# Editing a minibinder against a bacterial NUDIX hydrolase

The target is a bacterial NUDIX family NTP pyrophosphohydrolase.

Target sequence: MAKKSAGILLFRKNGGQLSVLLVHPGGPFWKNKDAGAWSVPKGEIMEDEDPLERARTEFSEETGQEITGNYIPLAAVTQKGGKKVYCWAVEGNLEASKLSSNTIQIQWPPRSGKMMEIPEVDRWEWFSPEEARIKINPAQVAFIDELEELMNKS

Starting binder sequence: MSLLDFLEDQIDLLGYYMEELAAKIKAQKKNPKSKEEEEELEEDEEDYELTEEAYEMVKEKLQ

The two are predicted to dock like this:
Amino acid sequence: MAKKSAGILLFRKNGGQLSVLLVHPGGPFWKNKDAGAWSVPKGEIMEDEDPLERARTEFSEETGQEITGNYIPLAAVTQKGGKKVYCWAVEGNLEASKLSSNTIQIQWPPRSGKMMEIPEVDRWEWFSPEEARIKINPAQVAFIDELEELMNKS
Amino acid sequence: MSLLDFLEDQIDLLGYYMEELAAKIKAQKKNPKSKEEEEELEEDEEDYELTEEAYEMVKEKLQ
Repeated sequence: MAKKSAGILLFRKNGGQLSVLLVHPGGPFWKNKDAGAWSVPKGEIMEDEDPLERARTEFSEETGQEITGNYIPLAAVTQKGGKKVYCWAVEGNLEASKLSSNTIQIQWPPRSGKMMEIPEVDRWEWFSPEEARIKINPAQVAFIDELEELMNKS
Repeated sequence: MSLLDFLEDQIDLLGYYMEELAAKIKAQKKNPKSKEEEEELEEDEEDYELTEEAYEMVKEKLQ
């Protein structure tokens, strides 16, 4: 099926220090996993859909907030499973107290027949570029590198 | 959304975590162990088995 997602790398500069917003997947499987588990907020692009508009929609669904501004396209990456991820960087800020996520139903433990409701995203955090490289999905590290290079030229 | 669908979106993370856990377990087995460290190793081995099962489930679906 379609193996394309679109996401947003939200960044901010406080006192000249760059940080980026990442999200952590919810549920019992990921609860105790940290390094490499974080991602830009992203979602699957539907047929005939504008990738940027999908990215903005998913960002709003996963954070409860919208960001206006100049969206800068980043080079797409391919994750190990073959999924291609398009990403845009945008400068903005978020109020942590207003963050929210949609929920989903999963079967847990695997093959148990037991259903539970989990949030799709259970944590949101601002990271420095150095921290983000440790936290983010390894295939997405390139987004951090490209953003930092762009910001160092300004 | 099923557990399989949720995990499919994250298959590269499953692979990443198996590699990290394997390396951690290997290091844990090299050192003298307290009772707390033996319990951690046991938990990590169980976590590795669960992660491997999840990875194989997704891998089978993608084939």

All structures and binding outcomes here are computational predictions, and none has been measured.

## L62A

The first candidate, L62A, ties in silico with the starting design, our incumbent. Position 62 lies at the end of the binder's second helix, and neither leucine nor alanine holds a steady contact with the target. The pose does shift: binder M1 leaves target I104, L3 leaves target I106 and W108, and D12 gains a hydrogen bond to the backbone of target K80. The edit is not kept.

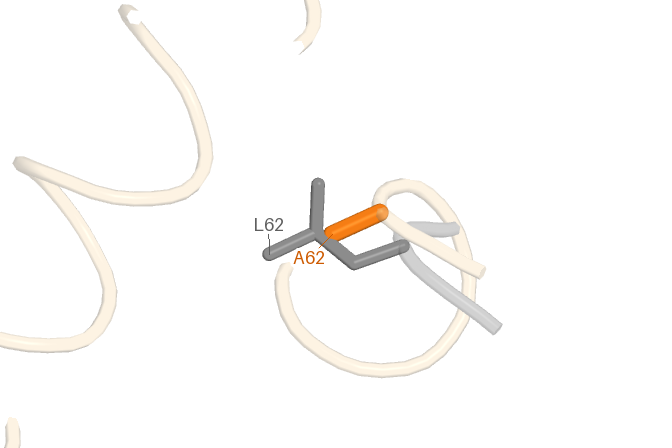
L62A, with the old binder laid onto the new pose, the old side chain gray and the new one orange; target residues are blue in these close-ups, though none is near enough to appear here. Each close-up shows one of several predicted models, with close polar atoms joined by dashes; the text goes by what most predictions agree on, which may be fewer bonds.

## D9Y

D9Y, in the binder's first helix, underperforms the incumbent in silico. The aspartate forms salt bridges with target K42 and K83, while the tyrosine candidate cannot be placed reliably. A bulky neutral ring is presumably a poor substitute for a small carboxylate between lysines, so D9 stays.

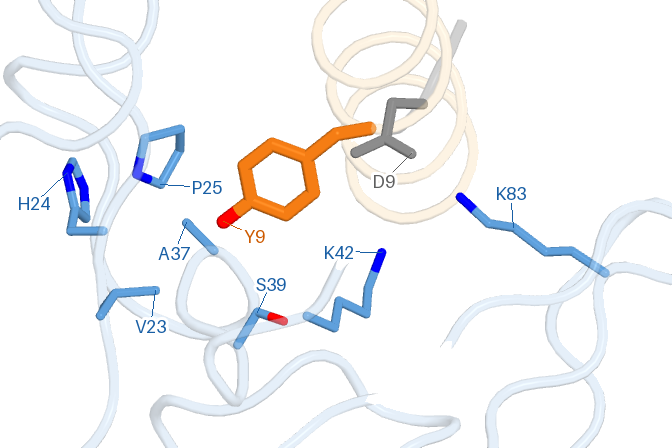
D9Y among target residues including P25, S39, K42 and K83.

## L3A

With L3A, the binder performs about as well in silico as the incumbent. Near the start of the first helix, L3 rests against target I106, W108 and P110. Alanine offers much less hydrophobic surface, yet the tie suggests that these contacts contribute little, although the candidate's pose is too uncertain to show what replaces them. Leucine remains.

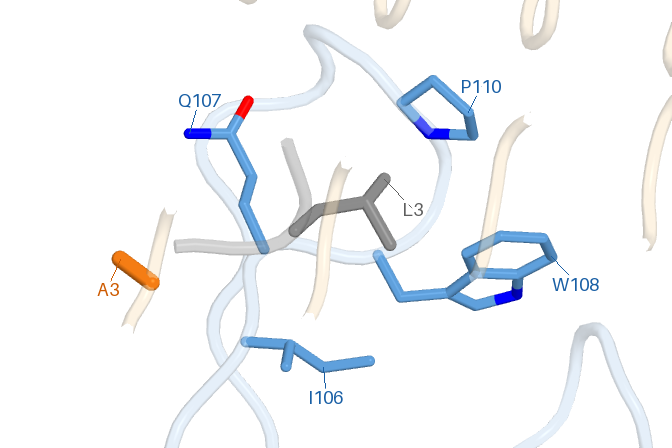
L3A, with the variant laid onto the earlier design's pose, beside target I106, Q107, W108 and P110.

## E20W

E20W leaves performance in silico essentially unchanged. This first-helix glutamate has no lasting target partner, and the tryptophan version yields no dependable pose. There is no sign that the large ring finds a useful surface, and it is not adopted.

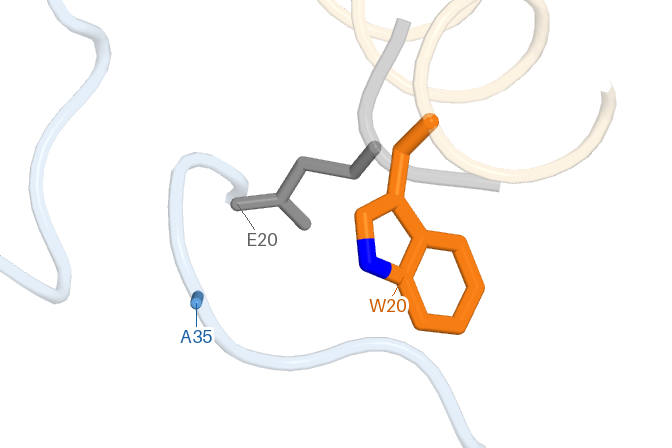
E20W near target A35.

## D12N

The D12N candidate draws level with the incumbent in silico. In the binder's first helix, D12 touches target Q79 and K80 and hydrogen-bonds to N137. Asparagine keeps the Q79 contact and the N137 bond, and also bonds to the K80 backbone, so the negative charge seems dispensable. As the pose shifts, binder D5 engages target E44 and K83 while M1 and L3 lose contacts. The incumbent stands.

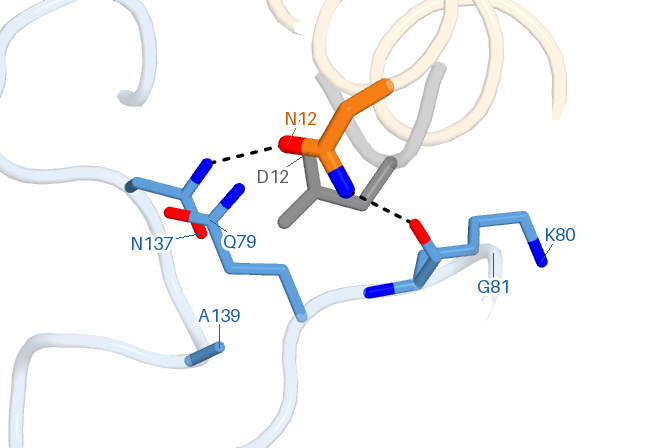
D12N with target Q79, K80, G81, N137 and A139.

## E19D

Shortening binder E19 to aspartate, E19D, makes no appreciable difference in silico. The glutamate reaches from the first helix to form a salt bridge with target K80. Aspartate keeps the charge with less reach, but the modelled pose is too doubtful to say whether the bridge survives. E19 is retained.

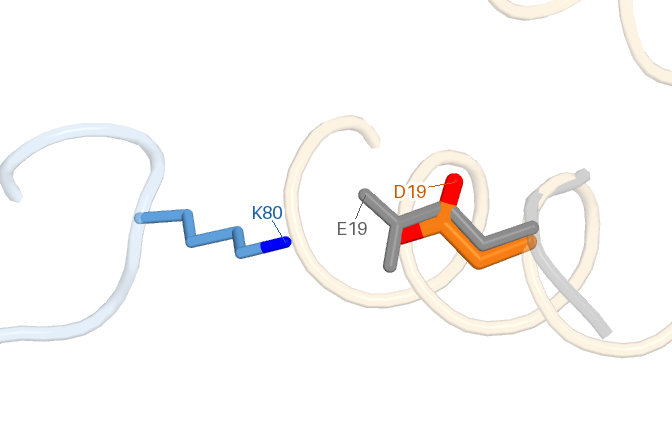
E19D, with the variant laid onto the earlier design's pose, beside target K80.

## D12Q

D12Q matches the incumbent in silico. The longer amide lies against target K80 but gives up the aspartate's contact with Q79 and its hydrogen bond to N137. The pose shifts, with binder D5 again meeting target E44 and M1 and L3 again losing contacts. Taken with D12N, this suggests a forgiving position where neither the charge nor the N137 bond is essential. Aspartate stays.

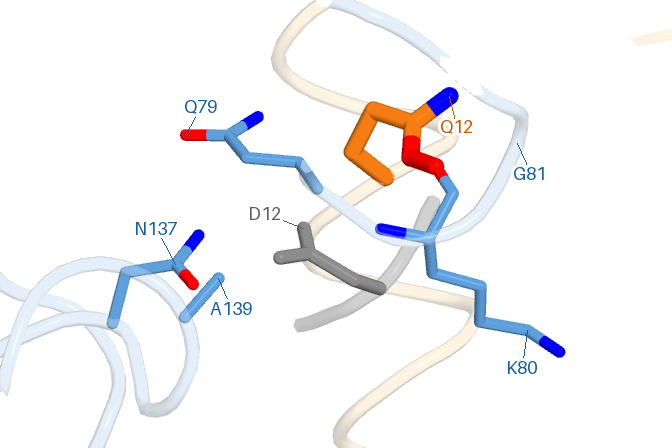
D12Q alongside target Q79, K80, G81, N137 and A139.

## F6M

The F6M candidate underperforms in silico. From the binder's first helix, F6 sits against a hydrophobic patch formed by target W30, I104 and I118. Methionine is also nonpolar, but it gives no trustworthy pose. Hydrophobicity alone is apparently not enough here, and the edit is dropped.

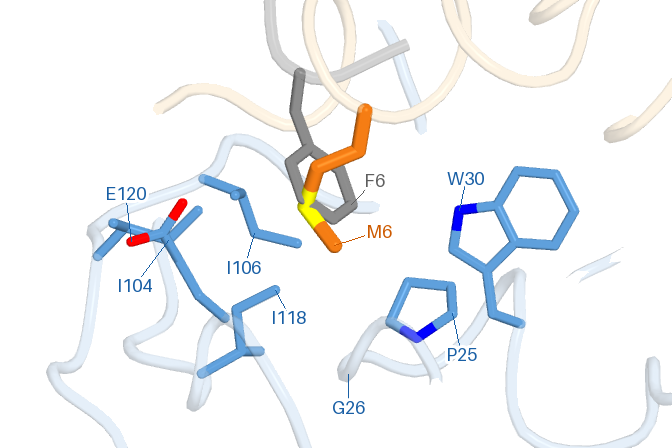
F6M facing target residues including W30, I104, I106 and I118.

## E20D

In silico, E20D is on a par with the incumbent. Neither acid engages the target steadily, in keeping with the indifference to tryptophan at this position. Elsewhere, the salt bridge to target R111 passes from binder E53 to E60, and Y17 loses its W30 contact and its hydrogen bond to the A35 backbone. The edit is not carried forward.

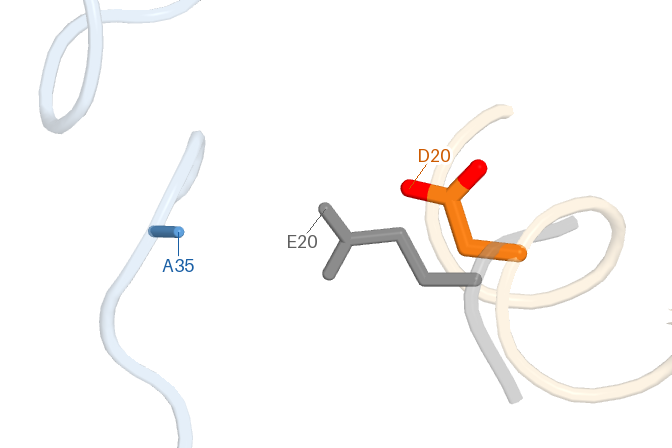
E20D close to target A35.

## L50A and L62D

Together, L50A and L62D underperform the incumbent in silico. Both lie in the binder's second helix, where L50 nestles against target F29, W108 and P110 and L62 has no stable partner. The candidate has no reliable pose. Stripping hydrophobic surface from position 50 is the likelier cause, since L62A was tolerated, but a new charge at 62 is a different change and the effects cannot be separated. Both leucines remain.

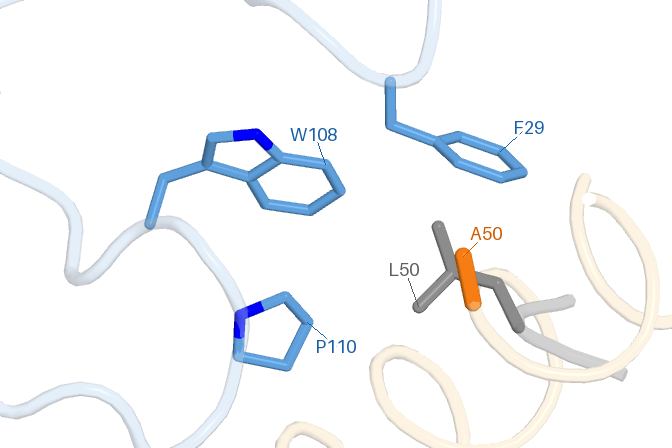
L50A opposite target F29, W108 and P110.

## L13N and E53S

Pairing L13N with E53S produces a tie in silico. In the first helix, L13 touches target W30, A37 and N137; asparagine keeps the W30 contact and hydrogen-bonds to N137, while binder D12 loses its own bond to that residue. In the second helix, S53 meets target P110 instead of bridging to R111, and binder E60 takes up that salt bridge. These exchanges may roughly cancel, and neither edit is kept.

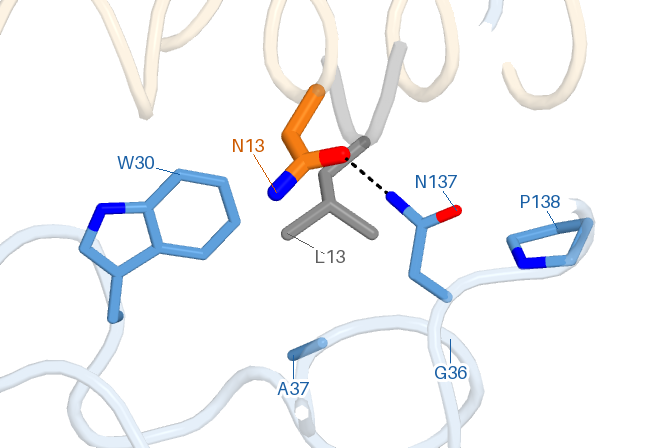
L13N with target W30, G36, A37, N137 and P138.

## L14A

L14A neither outperforms nor underperforms the incumbent in silico. The first-helix leucine lies against target F29 and W30, whereas alanine only grazes W30. Binder D5 picks up target E44 and K83, and M1 and L3 lose contacts. Either the gains offset the losses or L14 matters less than its aromatic neighbours would suggest. The incumbent is unchanged.

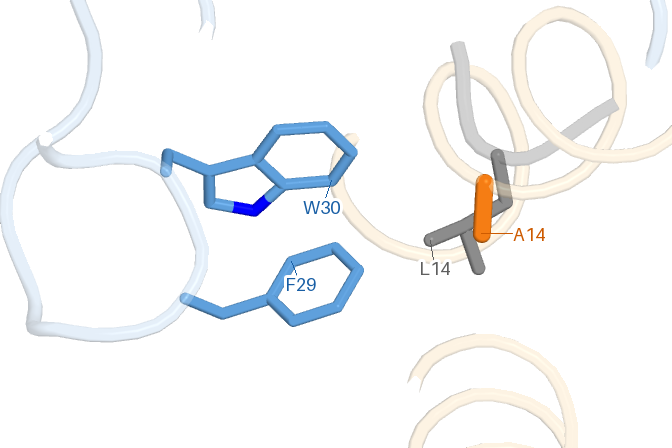
L14A next to target F29 and W30.

## F6Q

F6Q comes out about even with the incumbent in silico. Of the phenylalanine's target partners, W30, I104 and I118, glutamine retains only I104. Binder Q10 also loses its hydrogen bond to W30 and L13 leaves W30 and A37, while E60 gains a bridge to target R111. The contacts do not explain why a polar residue is tolerated where methionine is not. F6 stays.

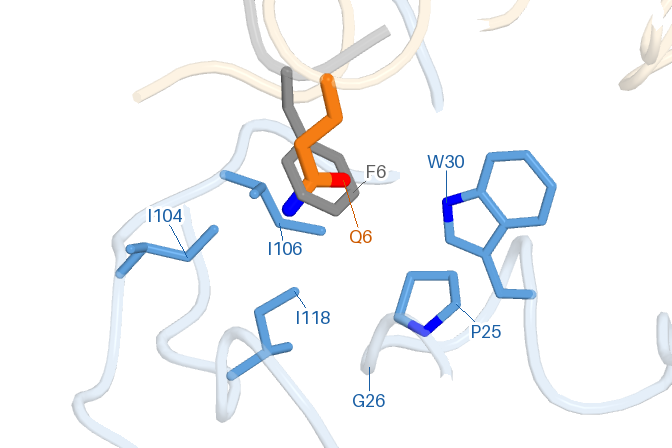
F6Q amid target residues including W30, I104, I106 and I118.

## F6K

Lysine at the same position, F6K, underperforms in silico. The phenylalanine's contacts with target W30, I104 and I118 give way to an unresolved pose. A positive charge plausibly sits badly by this hydrophobic patch, with target K42 and K83 nearby, even though neutral glutamine is accepted. The edit is discarded.

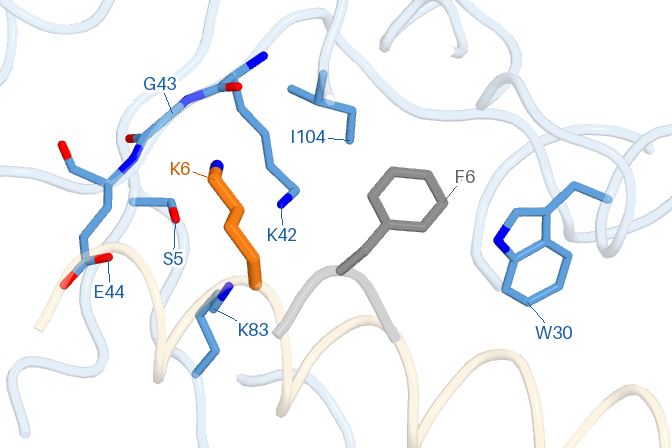
F6K, with the variant laid onto the earlier design's pose, near target residues including W30, K42, K83 and I104.

## F6W

F6W outperforms the incumbent in silico. Tryptophan gives up target W30 but keeps I104 and I118, adds I106 and E120, and hydrogen-bonds to the E120 backbone. The indole probably helps by covering more of the isoleucine patch and supplying a donor that phenylalanine lacks.

The pose shifts too. Binder L3 moves from target I106 and W108 to I104, and D5 bonds to the backbone of target E44, despite the nearby like charge. Similar rearrangements appear in candidates that tie, which points to the new ring as the source of the gain. This candidate becomes the incumbent.

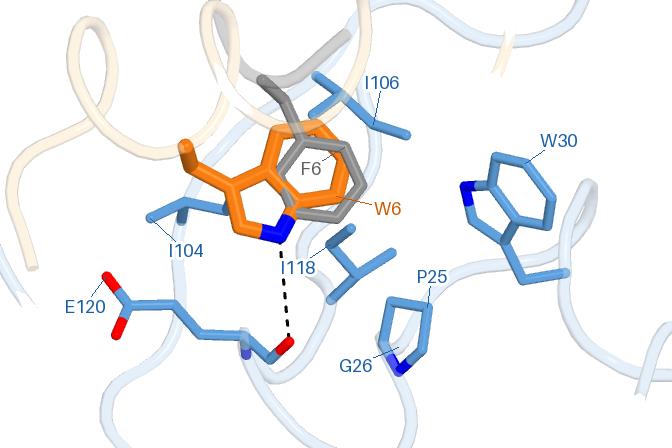
F6W with target residues including W30, I104, I106, I118 and E120.

## Y17F

Y17F underperforms the new incumbent in silico by a wide margin. In the binder's first helix, Y17 now lies against target F29 and K33, and without its hydroxyl the binder has no convincing pose. In the starting design, this tyrosine hydrogen-bonds to the backbone of target D34 and A35, hinting at a polar anchoring role. Those bonds are not seen in the incumbent, however, so its contacts do not account for so large a drop. Tyrosine is retained.

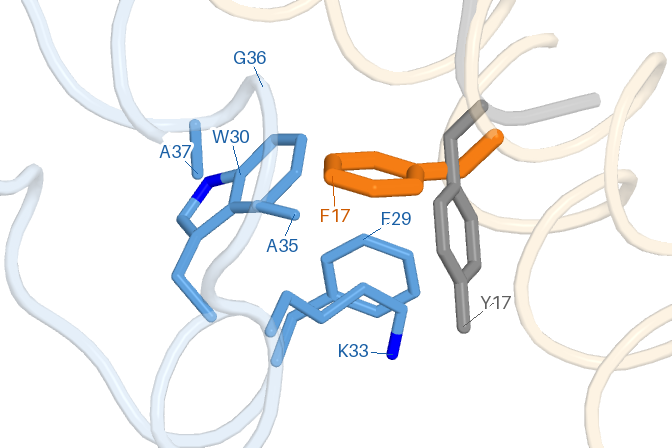
Y17F beside target F29, W30, K33, A35, G36 and A37.

## L3F

The L3F candidate underperforms in silico. Phenylalanine touches target I104, just as leucine does, so the extra bulk finds no new partner. Binder S2 and E8 gain contacts with target E44 and K83 respectively, but D5 loses its bond to the E44 backbone and E19 its contact with target K80. The larger ring may disturb how the first helix sits. L3 stays.

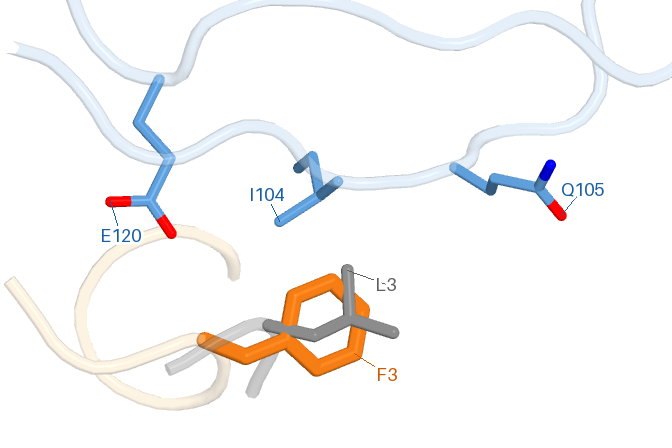
L3F near target I104, Q105 and E120.

## V58Y

With V58Y, the binder outperforms the incumbent in silico. The second-helix valine has no persistent target contact, and tyrosine just brushes target I106 and W108. Meanwhile binder A54 meets target W108, S2 hydrogen-bonds to E44 and E8 touches K83, while L3 leaves I104 and W6 no longer rests against E120. With such light direct contact, the benefit may come from settling the second helix against the target's W108 loop. Y58 joins W6 in the incumbent.

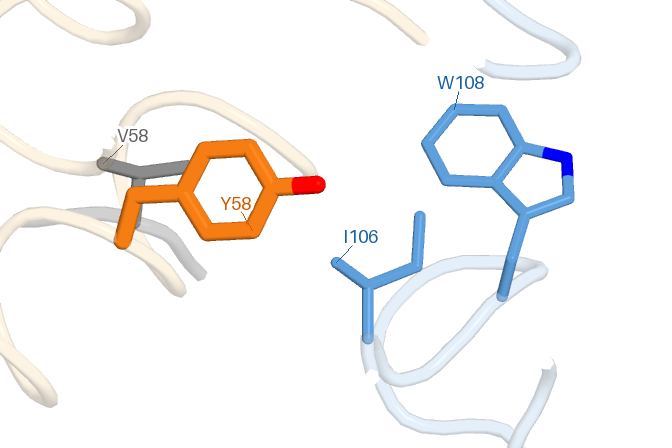
V58Y with target I106 and W108.

## E49P and T51A

The combination of E49P and T51A outperforms the incumbent in silico. Both are in the binder's second helix. Position 49 has no steady target contact before or after, and alanine at 51 touches target F29 as threonine does. Binder Y17 gains contact with target W30 and E53 with R111, while Q10 loses its close packing against W30.

Alanine may suit the aromatic surface and the helix better than threonine, and proline may change the local backbone, but neither edit is tested alone and the contacts do not settle the cause. Both are kept.

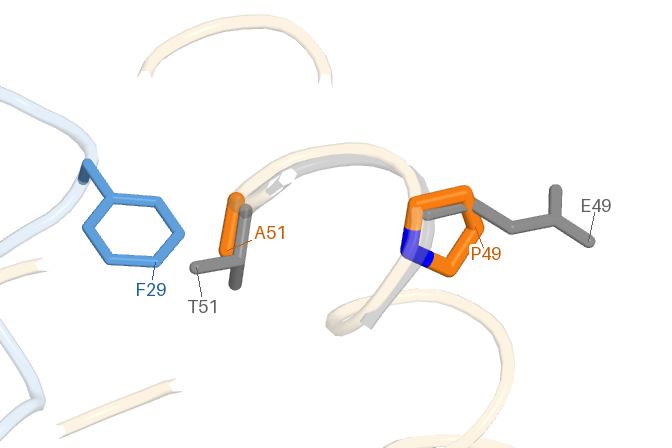
T51A and E49P, with target F29.

## The resulting design

The best design overall carries F6W, E49P, T51A and V58Y. It far outperforms the starting binder in silico, and its interface is predicted with confidence.

Final binder sequence: MSLLDWLEDQIDLLGYYMEELAAKIKAQKKNPKSKEEEEELEEDEEDYPLAEEAYEMYKEKLQ

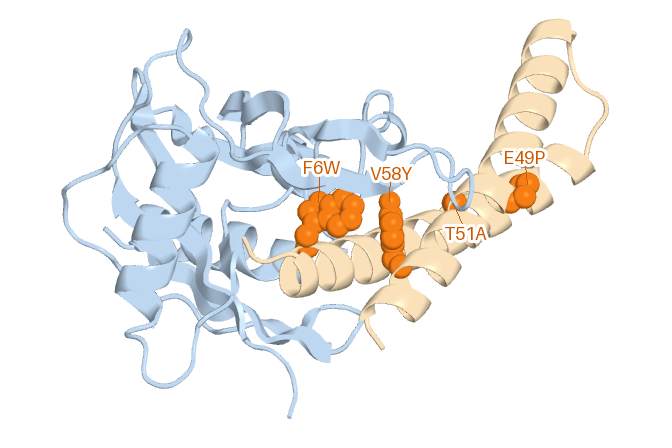
The final complex, with the target pale blue, the binder pale orange and the side chains that differ from the start as orange spheres.

## What this target wants from a binder

Along the first helix, the predictions favor tryptophan at binder position 6, against target I104, I106 and I118; an acid at 9, paired with target K42 and K83; and tyrosine, hydroxyl included, at 17, beside target F29, W30 and K33. Binder Q10 hydrogen-bonds to target W30 and D5 and E8 bridge to K83, though none of these is edited.

On the second helix, the predictions favor tyrosine at 58, near target I106 and W108, and P49 and A51 as a pair. Leucine at 50, against target F29, W108 and P110, is probably worth preserving. Binder D47 and E60 complement target K33 and R111 in the model, but their importance is untested.

Binder positions 12, 14, 19 and 20 tolerate the substitutions tried, as do 13 and 53 together, so a visible contact is not always a necessary one. The predictions argue against methionine or lysine at 6, tyrosine at 9, phenylalanine at 3, L50A combined with L62D and, most strongly, removing the hydroxyl from Y17.